Scientist: The target is a flavodoxin from Bacillaceae: MKKIIIIYTSTTGSTEAIAEAIIEELKQNNELDLTVKDSFDATPAELHEYDGILIGTYTWDGGVVPDEFMDFYEELDEEDLTGKIAAVFGSGDSYYRYTYGAALSLFSKKLSELGAEIVLPNFLIELFPEDKDLASAQQFAKHFSQTLLI

The starting design is an antibody Fv: VH: EVQLVQSGAEVKKPGESLKISCKGSGYRFKFARHGWVRQMPGKGLEWMGDIIAIIDLTTYSEKFKVQVTISADKSISTAYLQWSSLKASDTAMYYCARKSGASEREPRSVFAYWGQGTLVTVSS VL: DIVMTQTPLSLSVTPGQPASISCRSSQSLVDRYGNNNLHWYLQKPGQSPQLLIYKASNRASGVPDRFSGSGSGTDFTLKISRVEAEDVGVYYCSQSIINTDTFGQGTKVEIK

Modelled complex:
């Protein structure tokens, strides 16, 4: 049974809504063991227990990594993620175009530098997810699990 | 505690180069936006630009865009303001300031923390 | 470029009396979240600037309640209900909408 951890944060609920759609899709597959954590509950050291890693974050203003995710992001440097797959999802506001999605890019780059394979493009939603965005999030989740189960 | 400590006063001649520094401590420097503000003798505050070190993103005031270079070294938590060729009109007090960051509950849009200033004097 | 205009540029106040400083921007400072991205700073003589008011009406930590900010859109006001000797200095408004900053010209407040 393959193990997936999903770790996410959201100030406005947008990233949480995307995460819930992903979780709902992954729970349909009884070949998967899914663990869900909020960003302040998770530690990077536990990532070694999982085969797949999903990170949900946001960048909506002049900040790049949410306050509640900065400790996790910095502590990742201690880890070796060789042999794992990963993908990143979240929300942004293109009004702040120069920092749009920066937290997603920072996390995907960090995970890759630590040896994880980034298996999907970052899944980034403008502002709040609409029904079509939630359906796309479920497809993102389905593709992630298909890659993991190969 | 959050601190911004700037390099000491400088006395220079026109045409010389200069790089002044601002070292941040007590917070996660690389995630914060650090700005530079000029104050000419007897004049008001002028925002020159800022930097977010972790993504190497600089934003310049149009007035200063070609006159200075803003940079940072995130490994030593230090922001820099640099001139390739100083003019007498560059004589001023230069402040660094930090917008609110990871350890702050203040909005990220305000300069909540300021350095002590670096006086730059350019005279022949 | 957003232009910030302060009035008056200089203010002489009898101790204990109120003071009011106006700041007008050349365009609205309301972001898509409804926040007014207008801030007030005080620079006391010989000191670095310090934040007083952020987002039009919120006092920064440690700022006495005799300082208040109001206004929306393009027109903003800083009020000092009862001026004290320690309040002398230059007051600046600033805008921070869309990751650029502009300061007003400053208002010098002194005791007469």
């Amino acid at each position: 049974m393959k193990k997936i951890i999903i770790i996410y944060t959201s100030t406005t609920g947008s990233t949480e809504a995307i995460a819930e759609a992903i979780i709902e899709e992954l729970k349909q597959n009884n070949e998967l063991d899914l663990t869900v954590k909020d960003s302040f509950d998770a530690t990077p050291a536990e990532l070694h227990e999982y085969d797949g890693i999903l990170i949900g974050t946001y960048t909506w203003d002049g900040g790049v990594v949410p306050d509640e995710f900065m400790d996790f992001y910095e502590e990742l440097d201690e880890e070796d993620l060789t042999g794992k797959i990963a993908a990143v999802f979240g929300s942004g506001d293109s009004y702040y175009r120069y920092t749009y999605g920066a937290a997603l890019s920072l996390f995907s780059k960090k995970l890759s530098e630590l040896g994880a394979e980034i298996v999907l493009p970052n899944f980034l939603i403008e502002l709040f997810p609409e029904d079509k965005d939630l359906a796309s999030a479920q497809q993102f989740a389905k593709h992630f699990s298909q890659t993991l189960l190969i | 505690e959050v601190q911004l400590v700037q390099s000491g006063a400088e006395v220079k001649k026109p045409g010389e180069s200069l790089k002044i520094s601002c070292k941040g401590s007590g917070y996660r420097f690389k995630f914060a936006r650090h700005g530079w503000v000029r104050q000419m003798p007897g004049k008001g505050l002028e925002w020159m630009g800022d930097i977010i070190a972790i993504i190497d993103l600089t934003t310049y005031s149009e007035k200063f865009k070609v006159q200075v270079t803003i940079s940072a070294d995130k490994s030593i938590s230090t922001a820099y303001l640099q001139w390739s060729s100083l003019k007498a009109s560059d004589t001023a007090m230069y402040y660094c300031a930090r917008k609110s960051g990871a350890s702050e509950r203040e909005p990220r849009s305000v300069f909540a923390y300021w350095g002590q200033g670096t006086l730059v004097t350019v005279s022949s | 470029d957003i232009v910030m205009t302060q009035t008056p540029l200089s203010l002489s106040v009898t101790p204990g009396q109120p003071a009011s400083i106006s700041c007008r921007s050349s365009q609205s400072l309301v972001d898509r979240y409804g926040n007014n991205n207008l801030h007030w700073y005080l620079q006391k003589p010989g000191q670095s600037p310090q934040l007083l008011i952020y987002k039009a009406s919120n006092r920064a930590s440690g700022v006495p309640d005799r300082f208040s900010g109001s206004g929306s859109g393009t027109d903003f006001t800083l009020k000092i209900s009862r001026v004290e000797a320690e309040d002398v200095g230059v007051y600046y408004c600033s805008q921070s909408i869309i990751n650029t900053d502009t300061f007003g010209q400053g208002t010098k407040v002194e005791i007469k």

How does it sit?

Colleague: All structures and binding effects here are model predictions, not experimental findings. Numbering is sequential along each chain; binder residues are marked heavy or light, and the rest are the target's.

Heavy Phe31, Ile52, Ile54 and Ile55 cover a hydrophobic patch of Val64, Val65, Met70, Tyr73 and Leu106. Heavy Arg28, Lys30 and Arg108 pair with surrounding acidic residues, while the light chain meets Trp60, Asp93, Tyr95 and Glu126. This design is our first reference.

Scientist: Heavy Ala102 grazes Asp67; light Arg32 rests on Tyr95 and forms salt bridges with Asp93 and Glu126. Is the heavy A102V/light R32H variant predicted to bind more strongly?

Colleague: No, it appears comparable. The valine still grazes Asp67. The histidine gives up both salt bridges but hydrogen-bonds to Asp93 and lies against Tyr95 and Tyr96, which may compensate.

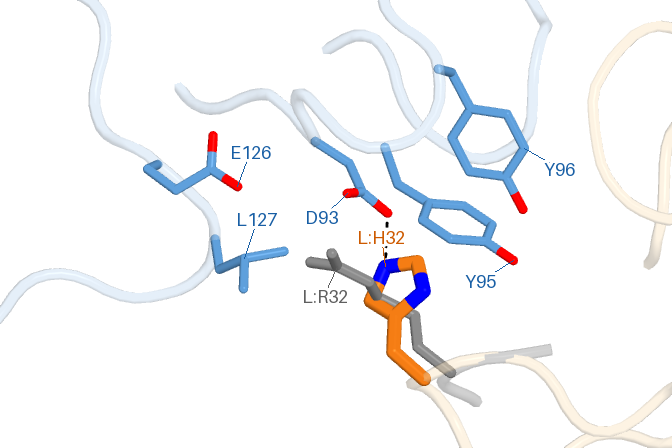
Light R32H is shown near Asp93, Tyr95 and Tyr96, with the old side chain gray, the new one orange and target residues blue. Dashes in these pictures mark polar contacts in a single prediction; a bond that most other predictions lack is treated as absent in the text.

Scientist: Heavy Arg108 touches Asp61 and pairs with Asp67; light Ile98 leans on Tyr95. Which should bind more tightly, heavy R108S/light I98N or the reference?

Colleague: Neither; they look equivalent. The serine hydrogen-bonds with Asp61, perhaps offsetting the lost salt bridge, while the asparagine only brushes Tyr95.

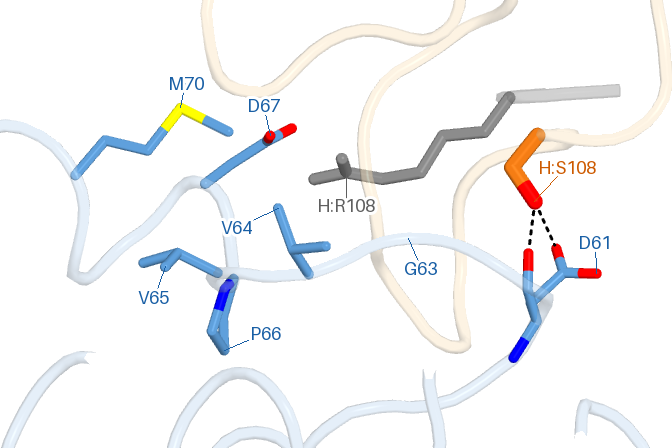
Heavy R108S is shown with target Asp61 and Asp67.

Scientist: Heavy Arg28 lies on Met70 and pairs with Asp71 and Glu74; light Tyr33 touches Trp60 and hydrogen-bonds to Asp93. Would you expect heavy R28D/light Y33N to help engagement?

Colleague: No, it should hinder it severely. No reliable pose emerges, but the aspartate plausibly repels the acidic pair, and the asparagine offers Trp60 no ring.

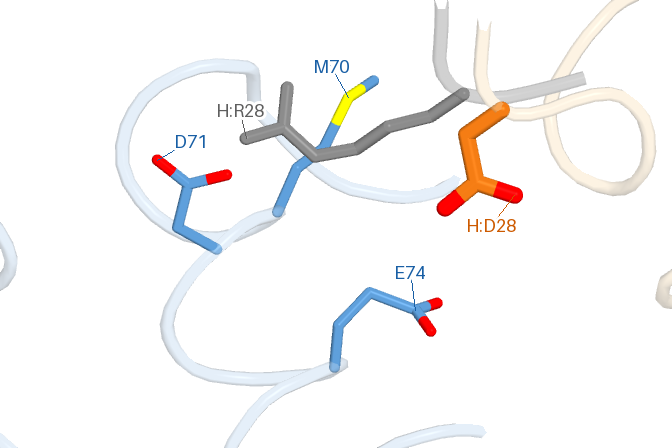
Heavy R28D is shown with target Met70, Asp71 and Glu74.

Scientist: Heavy Ile55 contacts Val64 and Leu106, and light Arg32 bridges Asp93 and Glu126. Is heavy I55V/light R32F predicted to bind more strongly?

Colleague: No, it appears to bind far more weakly. Its placement is uncertain, so I can only suspect the combined loss of hydrophobic reach and polar bonding to Asp93.

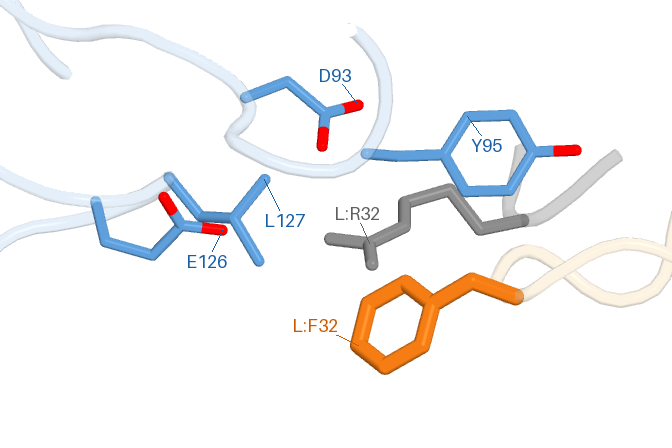
Light R32F is shown with target Asp93, Tyr95 and Glu126.

Scientist: Heavy R28A/light Y33H replaces the arginine beside Asp71 and Glu74 and the tyrosine beside Trp60 and Asp93. Should this variant or the reference bind more tightly?

Colleague: The reference should. The histidine preserves both of the tyrosine's contacts, whereas the alanine merely skims Met70, making the lost salt bridges the likelier cause.

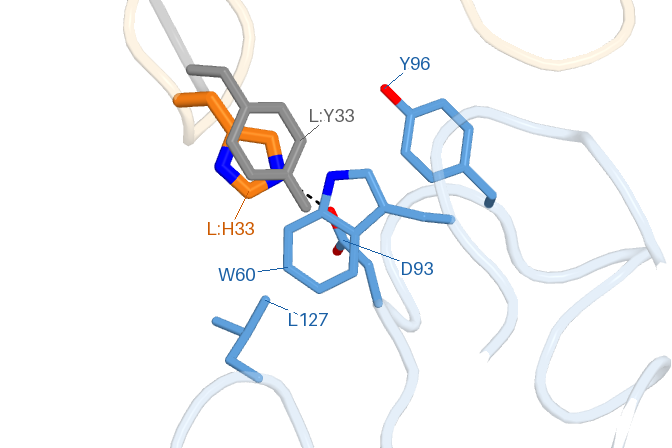
Light Y33H is shown with target Trp60 and Asp93.

Scientist: Heavy Ile55 sits against Val64 and Leu106, and light Ile98 against Tyr95. Would you expect heavy I55R/light I98D to help?

Colleague: No, it should greatly hinder engagement. There is no dependable structure, but both mutations put charges at nonpolar contacts, where shedding water is probably costly.

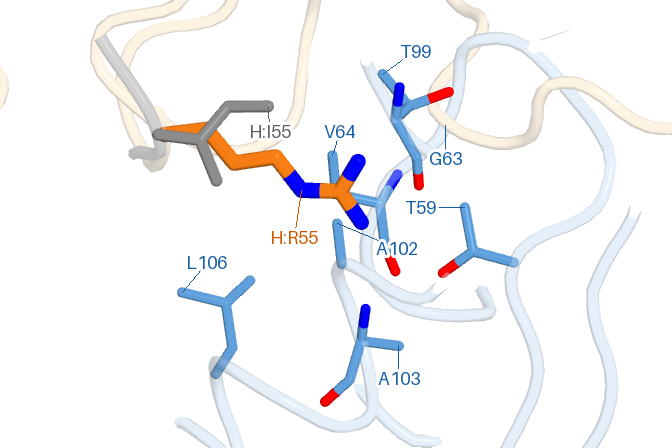
Heavy I55R is overlaid on the reference pose near target Val64 and Leu106.

Scientist: Heavy Phe31 spans Val64, Val65, Met70, Tyr73 and Glu74, and heavy Ile52 touches Val64. Is heavy F31I/I52N predicted to bind more strongly?

Colleague: No, much more weakly. The binder cannot be placed with confidence; removing the ring and making its neighbor polar probably spoils coverage of the hydrophobic patch.

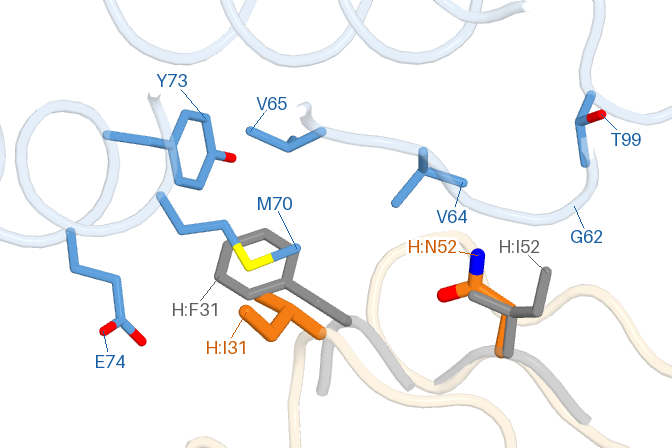
Heavy F31I/I52N is overlaid on the reference pose near target Val64, Met70 and Tyr73.

Scientist: Heavy Arg28 pairs with Asp71 and Glu74, and light Ile98 meets Tyr95. Compare heavy R28Y/light I98N with the reference: which should bind more tightly?

Colleague: The variant should, and it becomes the reference. The tyrosine lies along Met70, Asp71 and Glu74, hydrogen-bonding to Asp71, and the asparagine hydrogen-bonds to Tyr95. Heavy Glu104 also gains hydrogen bonds to Thr11 and Thr12. Broad packing with a polar tip may substitute for charge, though neither mutation is isolated.

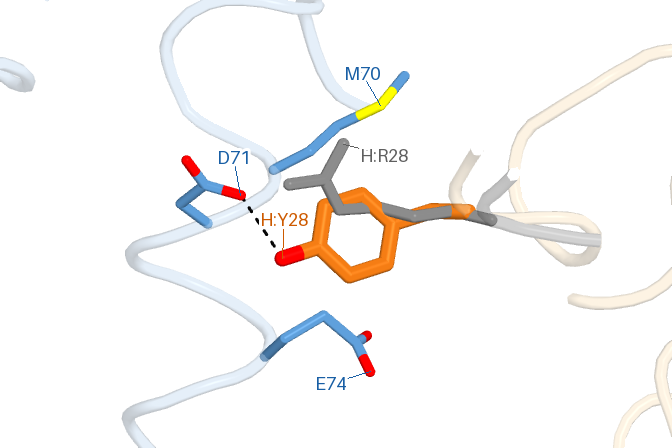
Heavy R28Y is shown with target Met70, Asp71 and Glu74.

Scientist: Heavy Glu104 now hydrogen-bonds to Ser10, Thr11, Thr12, Thr15 and Ser91 and touches Tyr58 and Trp60; heavy Phe31 covers the hydrophobic patch. Would you expect heavy F31I/E104N to help?

Colleague: No, it should hinder engagement badly. The isoleucine retains only Val64 and Met70, the asparagine just reaches Tyr58, and light Arg32 loses Glu126. Reduced packing and lost polar bonds probably both contribute.

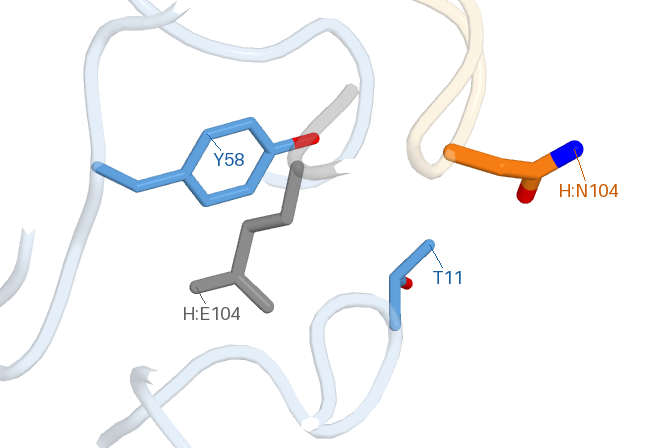
Heavy E104N is shown near target Thr11 and Tyr58, with the reference overlaid on the new pose.

Scientist: Heavy Ile54 contacts Tyr73 and Leu106; light Arg32 holds Asp93, Glu126 and Tyr95. Is heavy I54M/light R32Y predicted to bind more strongly?

Colleague: No, it appears far weaker. The methionine keeps the same partners, but the tyrosine settles on Leu127 instead, and heavy Glu104 loses its bonds to the target backbone. The missing salt bridges are a likely cost.

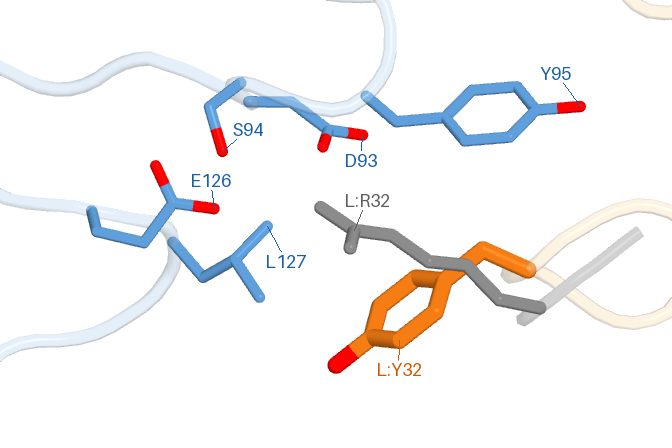
Light R32Y is shown with target Asp93, Glu126 and Leu127.

Scientist: Heavy F31R/E104T replaces the ring on the hydrophobic patch and the glutamate bonded around Thr12. Which should bind more tightly, variant or reference?

Colleague: The reference, by a wide predicted margin. The variant has no trustworthy pose. Arginine presumably suits the patch poorly, and threonine may be too short for the glutamate's hydrogen bonds.

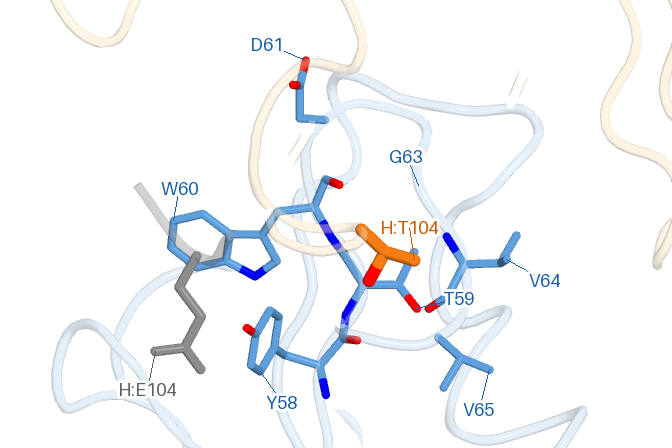
Heavy E104T is overlaid on the reference pose near target Tyr58 and Trp60.

Scientist: Heavy Tyr28 covers Met70, Asp71 and Glu74; heavy Ala102 now skims Tyr58, Trp60, Gly63 and Pro66. Would you expect heavy Y28N/A102R to help?

Colleague: No, it should sharply hinder engagement. The asparagine only grazes Met70 and Glu74, the arginine finds no lasting partner, and heavy Ile54 trades Tyr73 for Val64. Apparently nothing replaces the tyrosine's contribution.

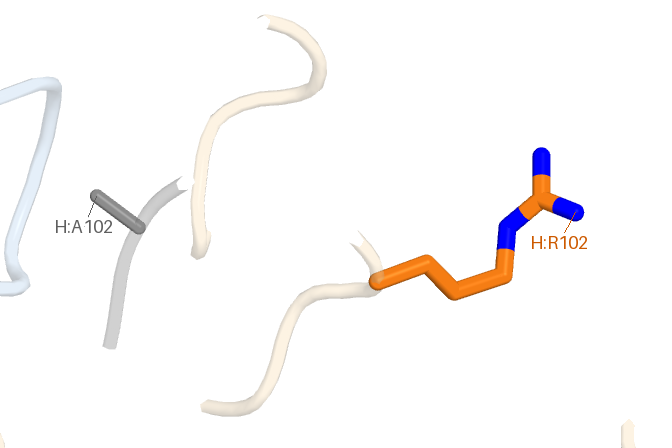
Heavy A102R is shown with the reference overlaid on the new pose and no target residue near enough to draw.

Scientist: Heavy Ala32 has no stable target contact, and heavy Gly101 brushes Gly63 and Asp67. Is heavy A32I/G101R predicted to bind more strongly?

Colleague: Yes, it appears stronger and becomes the reference. The arginine rests against Asp67, and heavy Ser103 gains hydrogen bonds to that same residue. This may outweigh the bonds to the target backbone that heavy Arg33 and Glu104 lose. The isoleucine makes no consistent contact, though it could help indirectly.

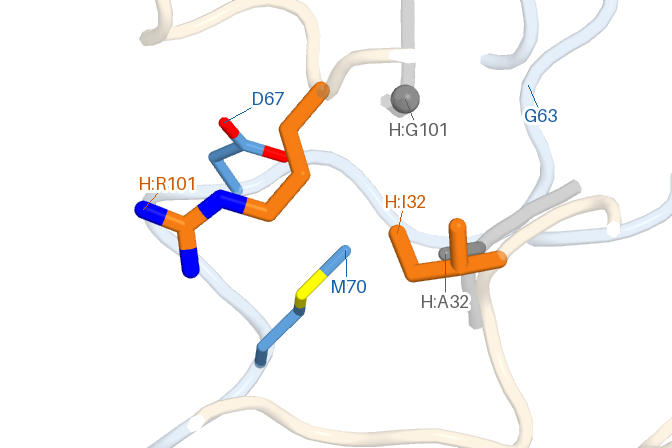
Heavy A32I/G101R is shown with target Gly63, Asp67 and Met70.

Scientist: Heavy Phe31 still spans the patch out to Tyr73 and Glu74; heavy Arg33 lightly touches Gly62 and Thr99. Should heavy F31L/R33V or the reference bind more tightly?

Colleague: The reference should. The leucine keeps Val64, Val65 and Met70 but misses Tyr73 and Glu74, suggesting that hydrophobicity alone cannot replace the ring. The valine grazes Gly62, and heavy Arg108 loses a salt bridge with Asp61.

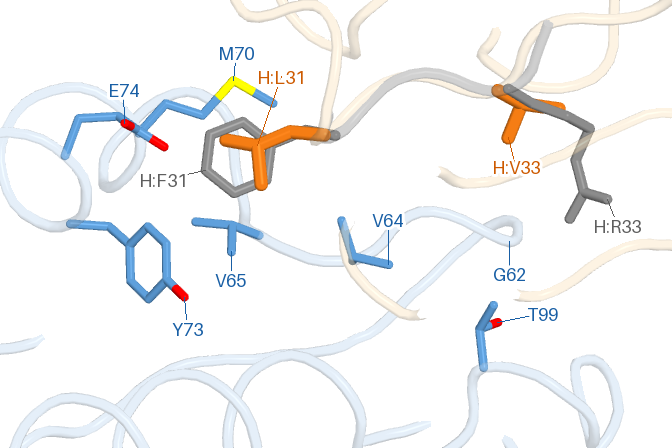
Heavy F31L/R33V is shown with target Gly62, Val64, Met70 and Tyr73.

Scientist: Heavy Tyr28 hydrogen-bonds to Asp71; heavy Arg108 pairs with Asp61 and touches Gly63. Would you expect heavy Y28V/R108N to help?

Colleague: No, it should greatly hinder engagement. The valine keeps Met70 and Glu74 but loses Asp71, and the asparagine bonds to Tyr96. The binder shifts, gaining contacts through heavy Phe31 and Ile32 but losing some through heavy Ile54, Ile55 and Ser103. Releasing two acidic anchors may permit that movement.

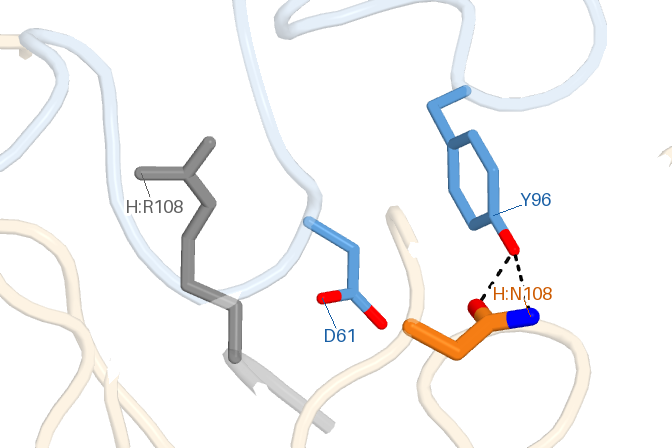
Heavy R108N is shown near target Asp61 and Tyr96, with the reference overlaid on the new pose.

Scientist: Light Arg32 forms a salt bridge with Asp93, and light Tyr33 hydrogen-bonds to it. Is light R32D/Y33L predicted to bind more strongly?

Colleague: No, far more weakly. The aspartate still touches Tyr95 but puts negative charge near Asp93 and Glu126. The leucine meets Trp60 without bonding to Asp93. Repulsion probably compounds the lost bonds.

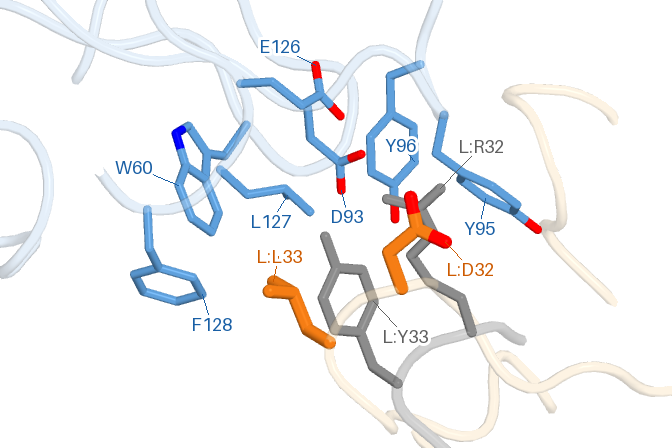
Light R32D/Y33L is shown with target Trp60, Asp93, Tyr95 and Glu126.

Scientist: Which design is best overall?

Colleague: The one carrying heavy R28Y/A32I/G101R and light I98N. It is predicted to bind far better than the start, with moderate confidence in its interface: VH: EVQLVQSGAEVKKPGESLKISCKGSGYYFKFIRHGWVRQMPGKGLEWMGDIIAIIDLTTYSEKFKVQVTISADKSISTAYLQWSSLKASDTAMYYCARKSRASEREPRSVFAYWGQGTLVTVSS VL: DIVMTQTPLSLSVTPGQPASISCRSSQSLVDRYGNNNLHWYLQKPGQSPQLLIYKASNRASGVPDRFSGSGSGTDFTLKISRVEAEDVGVYYCSQSINNTDTFGQGTKVEIK

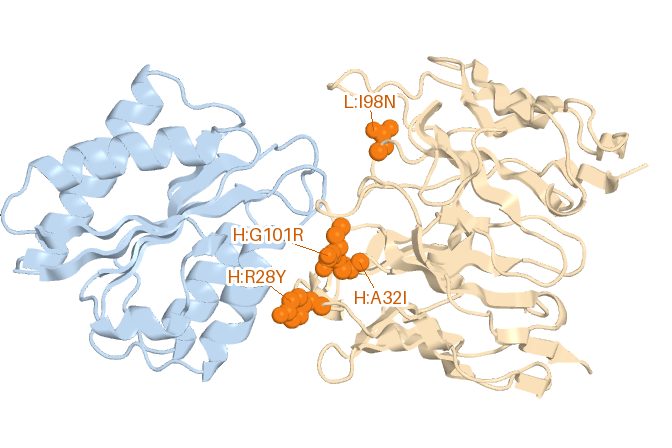
The final complex shows the target pale blue, the binder pale orange and the mutated side chains as orange spheres.

Scientist: What does this target want from a binder?

Colleague: The predictions favor a hydrophobic center ringed by partners for acidic residues, although paired mutations leave individual contributions uncertain. The center takes an aromatic ring at heavy 31 and isoleucines at heavy 52, 54 and 55. Heavy 28 suits a large side chain that reaches Asp71, such as tyrosine. Heavy Arg101 and Ser103 engage Asp67, heavy Arg108 engages Asp61, and light 32 and 33 suit hydrogen-bond donors that reach Asp93.

The predictions disfavor shrinking heavy 28 or 31, putting charge on the hydrophobic patch, and facing the target's acids with aspartate at heavy 28 or light 32.